# Designing a minibinder against a YCII-related protein

The target is a YCII-related domain-containing protein from Actinomycetes.

Target sequence: MKYILLAYTNKADWDSVDIESPEFLAMCQFYEDLGKELTESGEFVATEGLAHPSLTTTVRKGEGGAVAVDGPYAESKEVLASYAIVDTASHDRAVEIAARIAEAVGDTIEIRPIPDGAEGSVPADGAAPAGS

The site spans helical residues, including W14, F24, C28, Y31 and E32, the loop around I19 and E20, and strands carrying T47 to L50, A81 and S82.

The 84-residue starting minibinder: SNNDKSFLSKFIFSIIISKLGEKDADERKRILNSILDFLKKSEVDVSDIEDRIVSVFSNEEDKKEVRKKFKDLKKVKEERRRRQ

Structure prediction before any mutation:
Amino acid sequence: MKYILLAYTNKADWDSVDIESPEFLAMCQFYEDLGKELTESGEFVATEGLAHPSLTTTVRKGEGGAVAVDGPYAESKEVLASYAIVDTASHDRAVEIAARIAEAVGDTIEIRPIPDGAEGSVPADGAAPAGS
Amino acid sequence: SNNDKSFLSKFIFSIIISKLGEKDADERKRILNSILDFLKKSEVDVSDIEDRIVSVFSNEEDKKEVRKKFKDLKKVKEERRRRQ
Repeated sequence: MKYILLAYTNKADWDSVDIESPEFLAMCQFYEDLGKELTESGEFVATEGLAHPSLTTTVRKGEGGAVAVDGPYAESKEVLASYAIVDTASHDRAVEIAARIAEAVGDTIEIRPIPDGAEGSVPADGAAPAGS
Repeated sequence: SNNDKSFLSKFIFSIIISKLGEKDADERKRILNSILDFLKKSEVDVSDIEDRIVSVFSNEEDKKEVRKKFKDLKKVKEERRRRQ
């Protein structure tokens, strides 16, 4: 099953990160080691680091059509910094990977399954498809 | 890019570029040199972010200097692998 891991970091910590610090360099080494491990186990799917949240545009439905506003959907102390997609044998394994990231980096990790289509299918009793 | 094999290059690139973009050209060079000196002593692979880091600099002489540092980093890592 594929899972998305959404990494949230404290905005003040991001704004003040010292990329010359031993802490930042240890984080670099941690992510390299984790990426190598997950690639060797076949669990790695994808990852992206995101730009600073000040570059966010939010689009929503308005009275006269879609409206684009600068800034994130919600103001928060924690901001989405990166994501990864892993393919693991169980939810518990995805939680284990996320726990290692949280402990090493200090980010809060949100985990959500990415259905392969079968789990999102209509009920077997022949009810009409949900949300066509 | 190691898009199928590495968390580090994409996440670290995002942070490094963001922070280097906040600095003037002299400070960018100083900070980048410090990071590259650390990476020389580690097993972290940054080869797929070289072009993007170089693009942060507008001066051609600075770009050449940065590419030379990446070339030296790759040589050190190649020699380390051979000794194992």

All structures and binding outcomes here are computed predictions rather than measurements. Mutations are always in the binder, and each variant is compared with the working design, the best so far. Initially that is the starting sequence, which has no reliably predicted pose.

## 1. S6Y and L8D

S6Y and L8D change two loop residues near the binder's N-terminus, neither with known contacts. Swapped into the working design, they leave predicted binding about the same. The pose remains unresolved, and neither is kept.

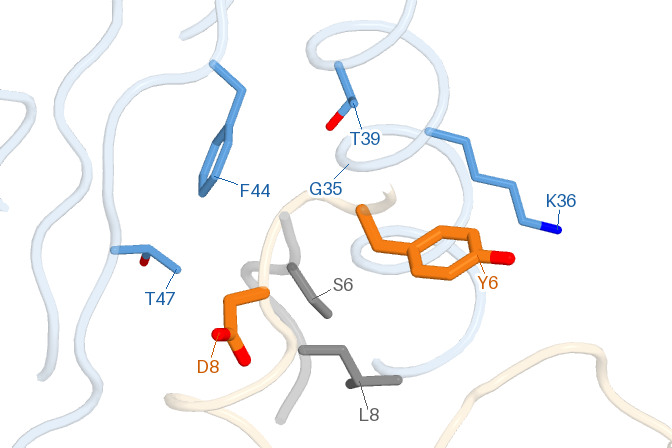
L8D and S6Y near target G35, F44 and T47, with the old binder laid onto the new pose, old side chains gray, new ones orange and target residues blue. In every panel, a dashed line is a polar contact in that particular model; a bond that most other predictions lack is treated as absent in the text.

## 2. S14Q, L20A, I31Y and E43Y

S14Q and L20A lie in binder helix 1, I31Y in helix 2 and E43Y in a loop, all without established contacts. Together they appear to impair predicted binding and are dropped. No dependable pose emerges to explain why.

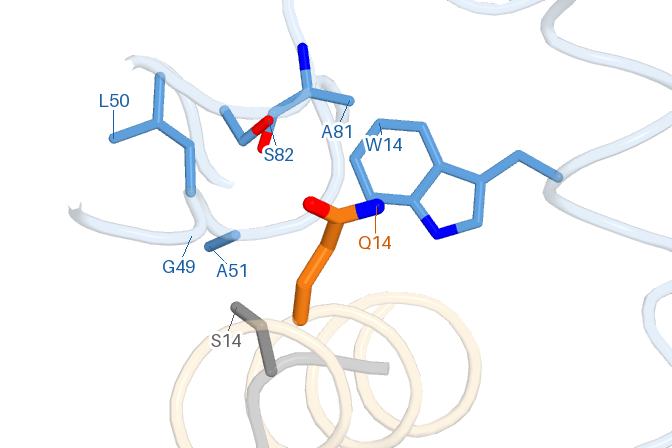
S14Q with target W14, G49, L50 and A51.

## 3. K5V and K19F

K5V and K19F replace still unplaced lysines, in the N-terminal loop and helix 1, with hydrophobic residues. When they are modeled, the complex is destabilized. Its geometry stays uncertain, so the cause is unknown, and both lysines remain.

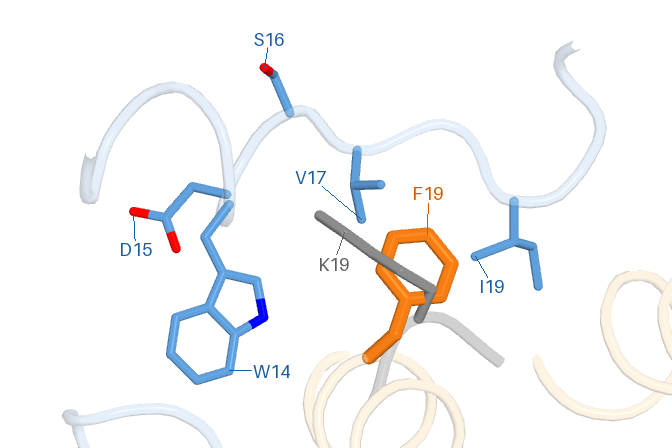
K19F with target W14, D15, V17 and I19.

## 4. I12L and S14N

I12L and S14N alter two helix 1 residues with no defined partners yet. Under this pair, predicted affinity moves upward, and the variant becomes the working design.

A credible pose now appears. Binder L12 rests against target F24, M27, C28 and Y31, while N14 hydrogen-bonds to the backbone of target G49. Leucine suits helices and plausibly fits this hydrophobic patch, and asparagine's amide can pair with exposed backbone. Either or both may be responsible.

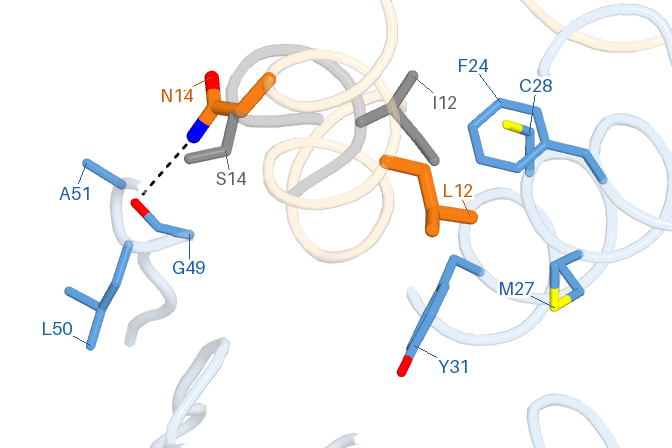
I12L and S14N with target F24, M27, C28, Y31 and G49.

## 5. L8I and I35V

L8I changes a loop residue lying against target Y31, and I35V shortens a helix 2 residue touching target I19. Predicted affinity is essentially retained, and the working design stands. I8 additionally reaches target L34 and G35, and V35 still meets I19. More contacts need not mean a better design.

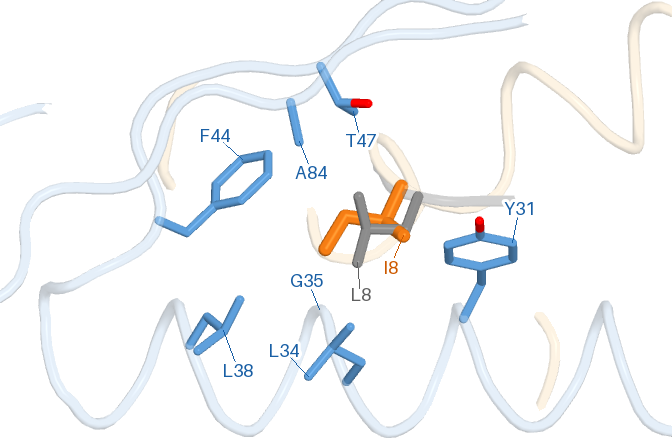
L8I with target Y31, L34 and G35.

## 6. D4H and I31H

D4H replaces a loop residue that grazes target T39, and I31H a helix 2 residue nestled against target I19 and E20. Swapped in, they impair predicted binding and are discarded. The pose becomes uncertain, perhaps because polar histidine covers target I19 poorly, though position 4 could also contribute.

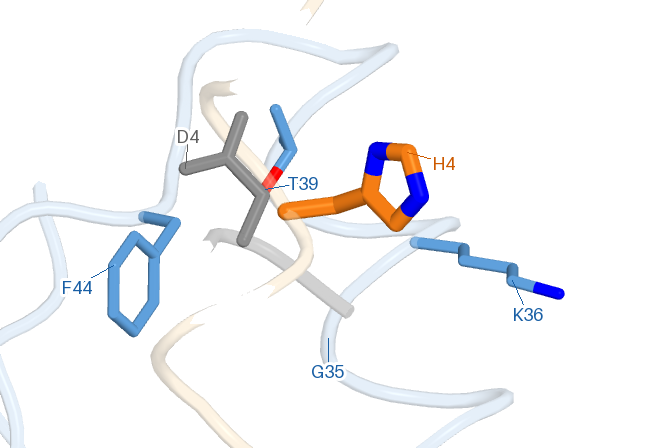
D4H with target G35, K36, T39 and F44.

## 7. L8G and D45S

L8G removes the loop side chain on target Y31. D45S replaces a loop aspartate whose backbone hydrogen-bonds to target E32, bringing two negative charges close. The pair appears to improve predicted binding and is carried forward.

G8 only brushes target Y31 and T47, and S45 only brushes E32. Binder F7 trades target T47 for I101. Relief from charge repulsion may outweigh the lost hydrogen bond, and glycine's flexibility may let F7 settle.

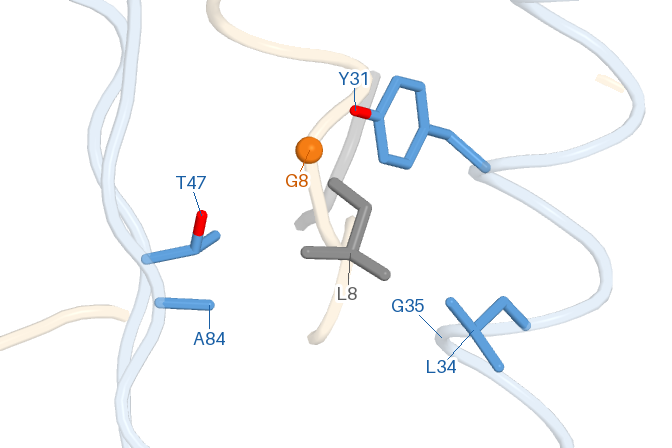
L8G with target Y31, L34, G35 and T47.

## 8. K5S and S9L

K5S shortens a loop lysine lying on target F44, and S9L enlarges a helix 1 serine that skims target Y31 and E32. When they are modeled, the complex is stabilized, and both join the working design.

S5 makes only glancing contact with target T47, while L9 sits against target C28, Y31 and E32. Leucine probably extends the hydrophobic surface beside binder L12, although its effect is not isolated.

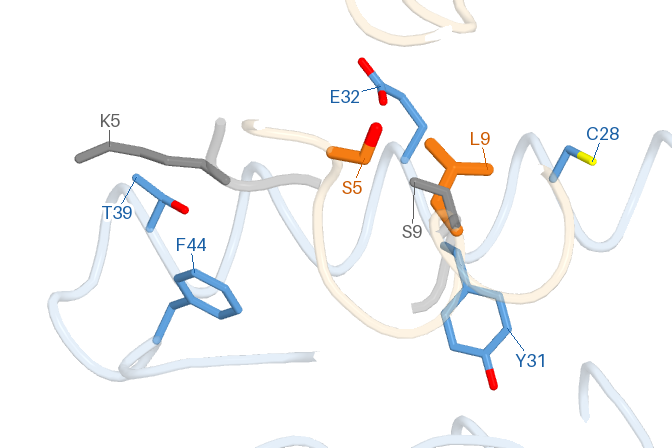
S9L and K5S with target C28, Y31, E32 and F44.

## 9. N14D and F38Y

N14D changes the binder's hydrogen-bond partner for target G49, and F38Y adds a hydroxyl to a helix 2 ring touching target L25. Under these mutations, predicted affinity moves downward, so neither stays.

Y38 keeps L25, adds target C28 and hydrogen-bonds to target E32, but D14 loses the G49 bond. Aspartate lacks asparagine's hydrogen-bond donor, a loss that may outweigh the new contacts.

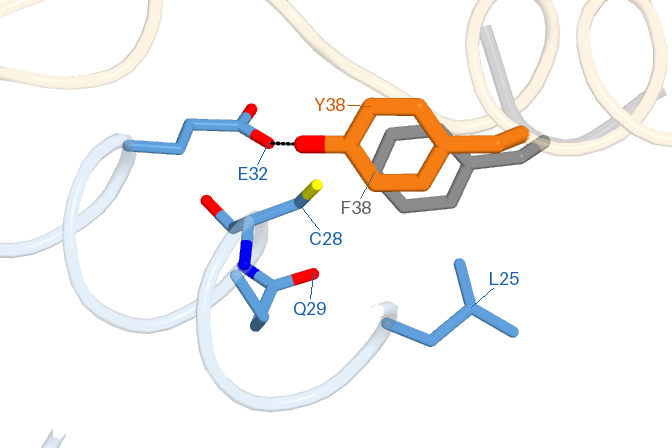
F38Y with target L25, C28 and E32, the old binder laid onto the new pose.

## 10. I16V and R30N

I16V trims a helix 1 residue touching target I19 and F24, and R30N replaces a helix 2 arginine salt-bridged to target E20. Predicted affinity is diminished, and the variant is set aside.

V16 keeps both partners, but N30 finds no lasting one, and binder I31 loses E20 too. Short, neutral asparagine cannot reproduce the salt bridge, which is the likelier cause.

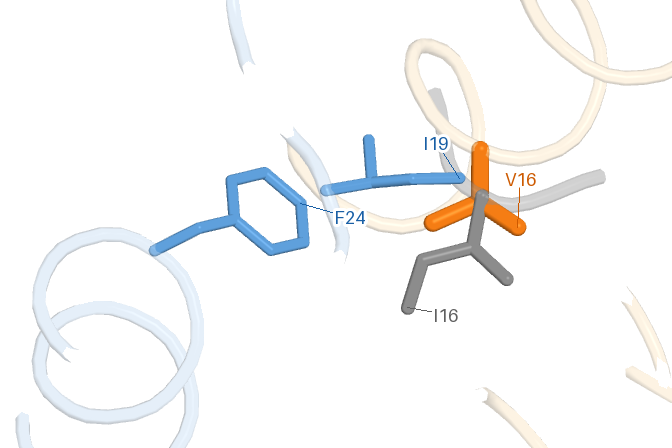
I16V with target I19 and F24.

## 11. N14A, K19Y, R30H and V44P

N14A and K19Y replace residues hydrogen-bonded to the backbones of target G49 and D15, respectively; K19 also touches target I19. R30H changes the partner of target E20, and V44P a loop residue on target Q29. Swapped in, the four severely impair predicted binding and are discarded. No reliable pose remains, plausibly because several polar anchors go at once.

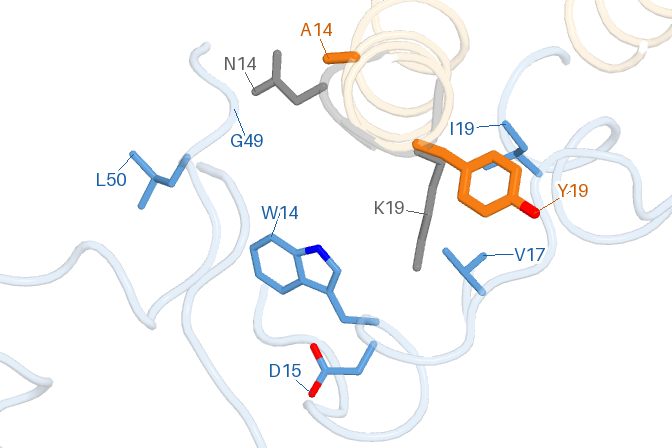
K19Y and N14A with target D15, I19 and G49, the variant laid onto the earlier design's pose.

## 12. F11L and L12W

F11L shrinks a helix 1 residue contacting target W14, A81 and S82, while L12W enlarges its neighbor on target F24, M27, C28 and Y31. The pair appears to weaken predicted binding greatly and is dropped.

L11 instead meets target Y31 and E48, and W12 retains only F24 and C28. Binder F7 and K19 shift their contacts, and binder S34 loses target E20. Moving bulk from position 11 to 12 seems to unseat the helix.

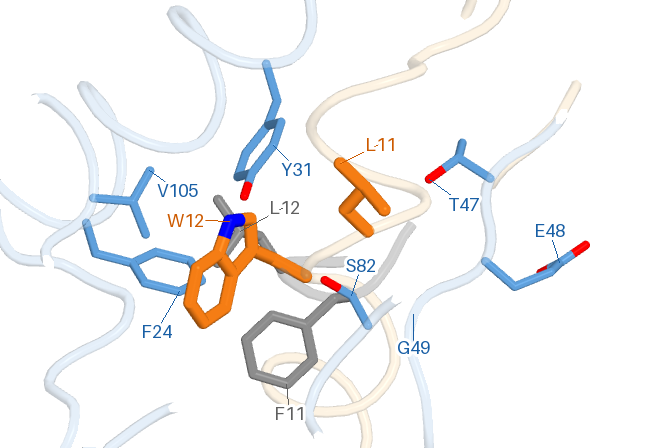
F11L and L12W with target F24, Y31, E48 and S82.

## 13. L9F and V44L

L9F enlarges the helix 1 residue on target C28, Y31 and E32, and V44L lengthens the loop residue on target Q29. When they are modeled, the complex is destabilized, so neither is kept.

L44 adds C28 and E32, but F9 holds only C28, and binder F7 exchanges target V86 for G35. The two larger side chains may crowd each other around C28.

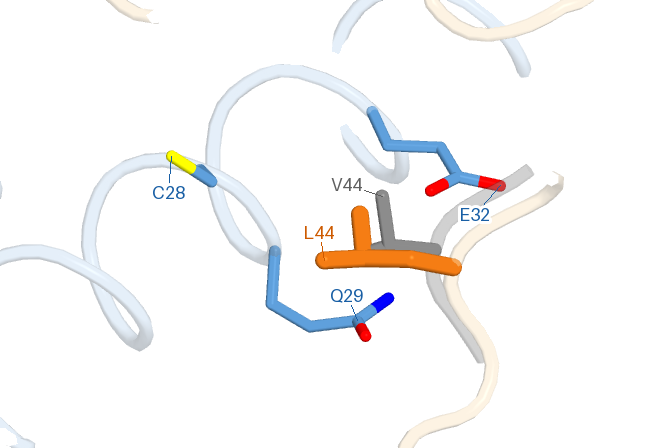
V44L with target C28, Q29 and E32.

## 14. I15F and I16Q

I15F and I16Q alter helix 1 isoleucines that share target F24; binder I15 also touches target W14, and I16 touches target I19. Under this pair, predicted affinity falls steeply, and both isoleucines stay. The pose is no longer dependable. A bulky ring, a polar amide or both may disrupt this hydrophobic cluster.

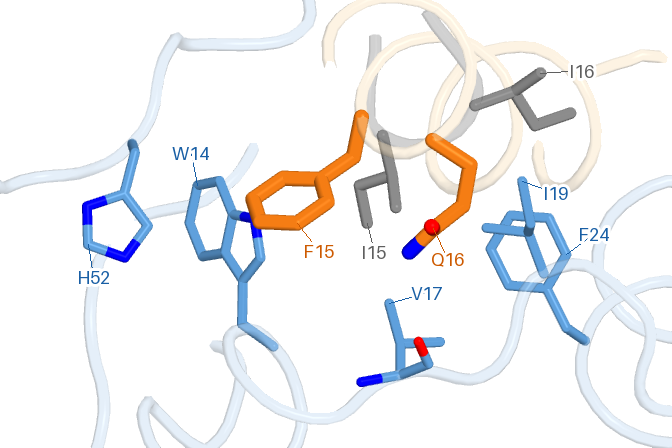
I15F and I16Q with target W14, I19 and F24, the variant laid onto the earlier design's pose.

## 15. L12Y, K19L, S42T and V44T

L12Y changes the leucine on target F24, M27, C28 and Y31, and K19L the lysine on target D15 and I19. S42T and V44T alter loop residues that respectively graze and rest on target Q29. Predicted affinity is sharply diminished, and all four are dropped.

The binder cannot be placed reliably. Tyrosine may be too large at 12, and leucine cannot make lysine's hydrogen bond, but the causes are inseparable.

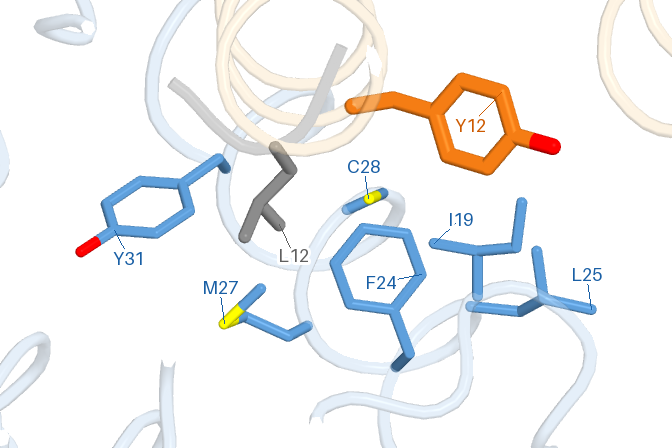
L12Y with target F24, M27, C28 and Y31.

## 16. L9I, L12N, I15V and I16V

L9I, L12N, I15V and I16V remodel the helix 1 face covering target W14, I19, F24, M27, C28, Y31 and E32. Swapped in, they drastically impair predicted binding and are discarded. The pose dissolves into uncertainty, likely because a polar residue and two shorter ones leave the hydrophobic patch poorly covered.

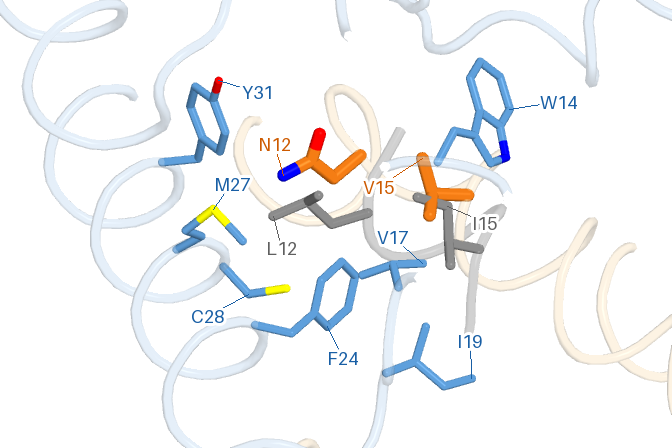
L12N and I15V with target W14, F24, M27 and Y31.

## 17. F38Q and V44I

F38Q replaces the helix 2 ring on target L25, and V44I adds a carbon to the loop residue on target Q29. Together they appear to improve predicted binding, giving a new working design.

Q38 keeps L25 and hydrogen-bonds to the backbone of target E20, while I44 spreads across target L25, C28 and Q29. Glutamine seems to offer both a packing stem and a polar tip, and isoleucine may fill space that valine leaves.

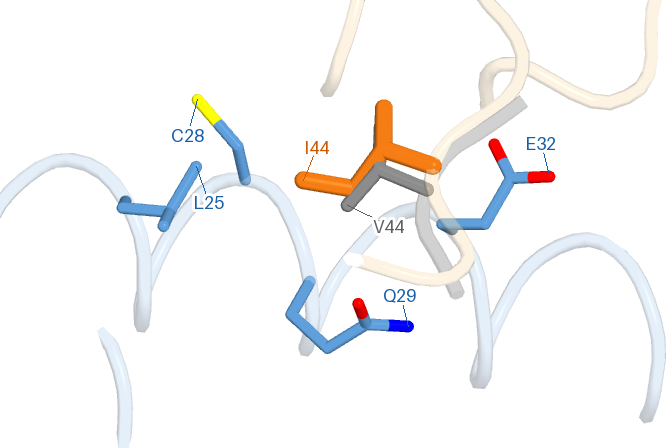
V44I with target L25, C28 and Q29.

## 18. D4S, E22Q, Q38K and E43D

D4S, in a loop, and E22Q, in helix 1, change residues without persistent contacts. Q38K replaces the partner of target E20 and L25, and E43D shortens a loop residue grazing target Q29, E32 and K36. When all four are modeled, the complex is stabilized, and they are carried forward.

S4 meets target F44, Q22 stays unengaged, and K38 preserves glutamine's contacts. D43 hydrogen-bonds to Q29 and forms a salt bridge with K36, despite sitting near negatively charged target D33. These bonds may help, as may the binder's added positive charge against an acidic target.

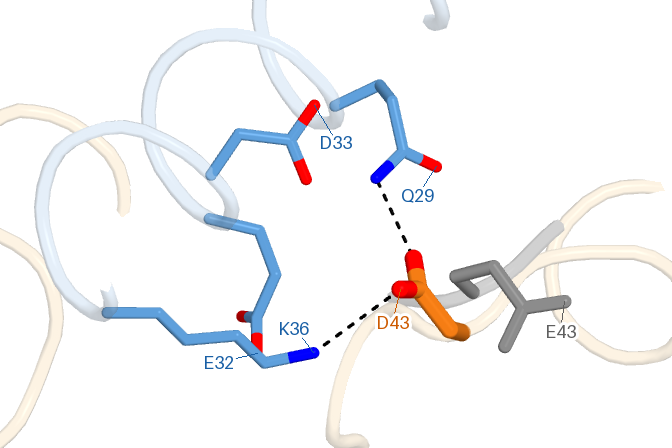
E43D with target Q29, E32, D33 and K36.

## 19. S1V and I44L

S1V changes the binder's first residue, which has no regular partner, and I44L reshapes the loop residue now on target C28, Q29 and E32. Under these mutations, predicted affinity moves downward, and neither is adopted.

V1 remains unengaged and L44 keeps the same partners, but binder D43 loses its hydrogen bond and salt bridge, along with its proximity to target D33. Leucine's different branching may shift the loop.

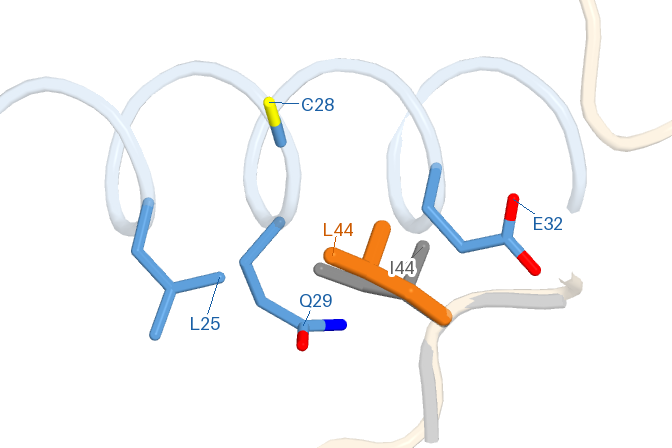
I44L with target L25, C28, Q29 and E32.

## What this target wants from a binder

Variant 18 is the best design overall, with a confidently modeled interface and far better predicted binding than the start. It carries D4S, K5S, L8G, S9L, I12L, S14N, E22Q, F38K, E43D, V44I and D45S.

Final sequence: SNNSSSFGLKFLFNIIISKLGQKDADERKRILNSILDKLKKSDISVSDIEDRIVSVFSNEEDKKEVRKKFKDLKKVKEERRRRQ

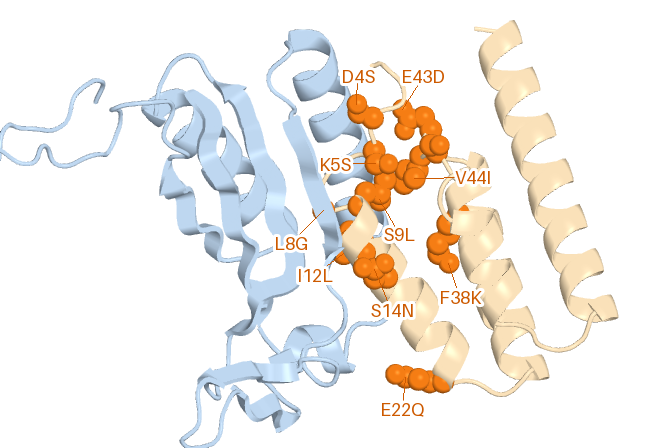
The final complex, with the target pale blue, the binder pale orange and side chains that differ from the start as orange spheres.

Because mutations came in groups, individual preferences remain inferences. The predictions favor a closely fitted hydrophobic face on binder helix 1: leucines at 9 and 12, phenylalanine at 11 and isoleucines at 15 and 16, together covering target W14, F24, M27, C28 and Y31. Binder F7 extends this surface to target L34, F44, A84 and I101. Binder I31 and I35 cover target I19, and I44 lies against target C28, Q29 and E32.

Around that core, the predictions favor polar anchors. Binder N14, K19 and K38 hydrogen-bond to the backbones of target G49, D15 and E20, respectively. Salt bridges join binder K10 to target E48, R30 to target E20, and D43 to target K36. Small residues suit binder loop positions 4, 5, 8 and 45.

The predictions disfavor variants with aromatic residues at binder positions 9, 12 or 15, polar residues at 12, 16 or 31, leucine at 11 or 44, or loss of the anchors at 14, 19 and 30. An acidic residue at 45, beside target E32, is also probably best avoided.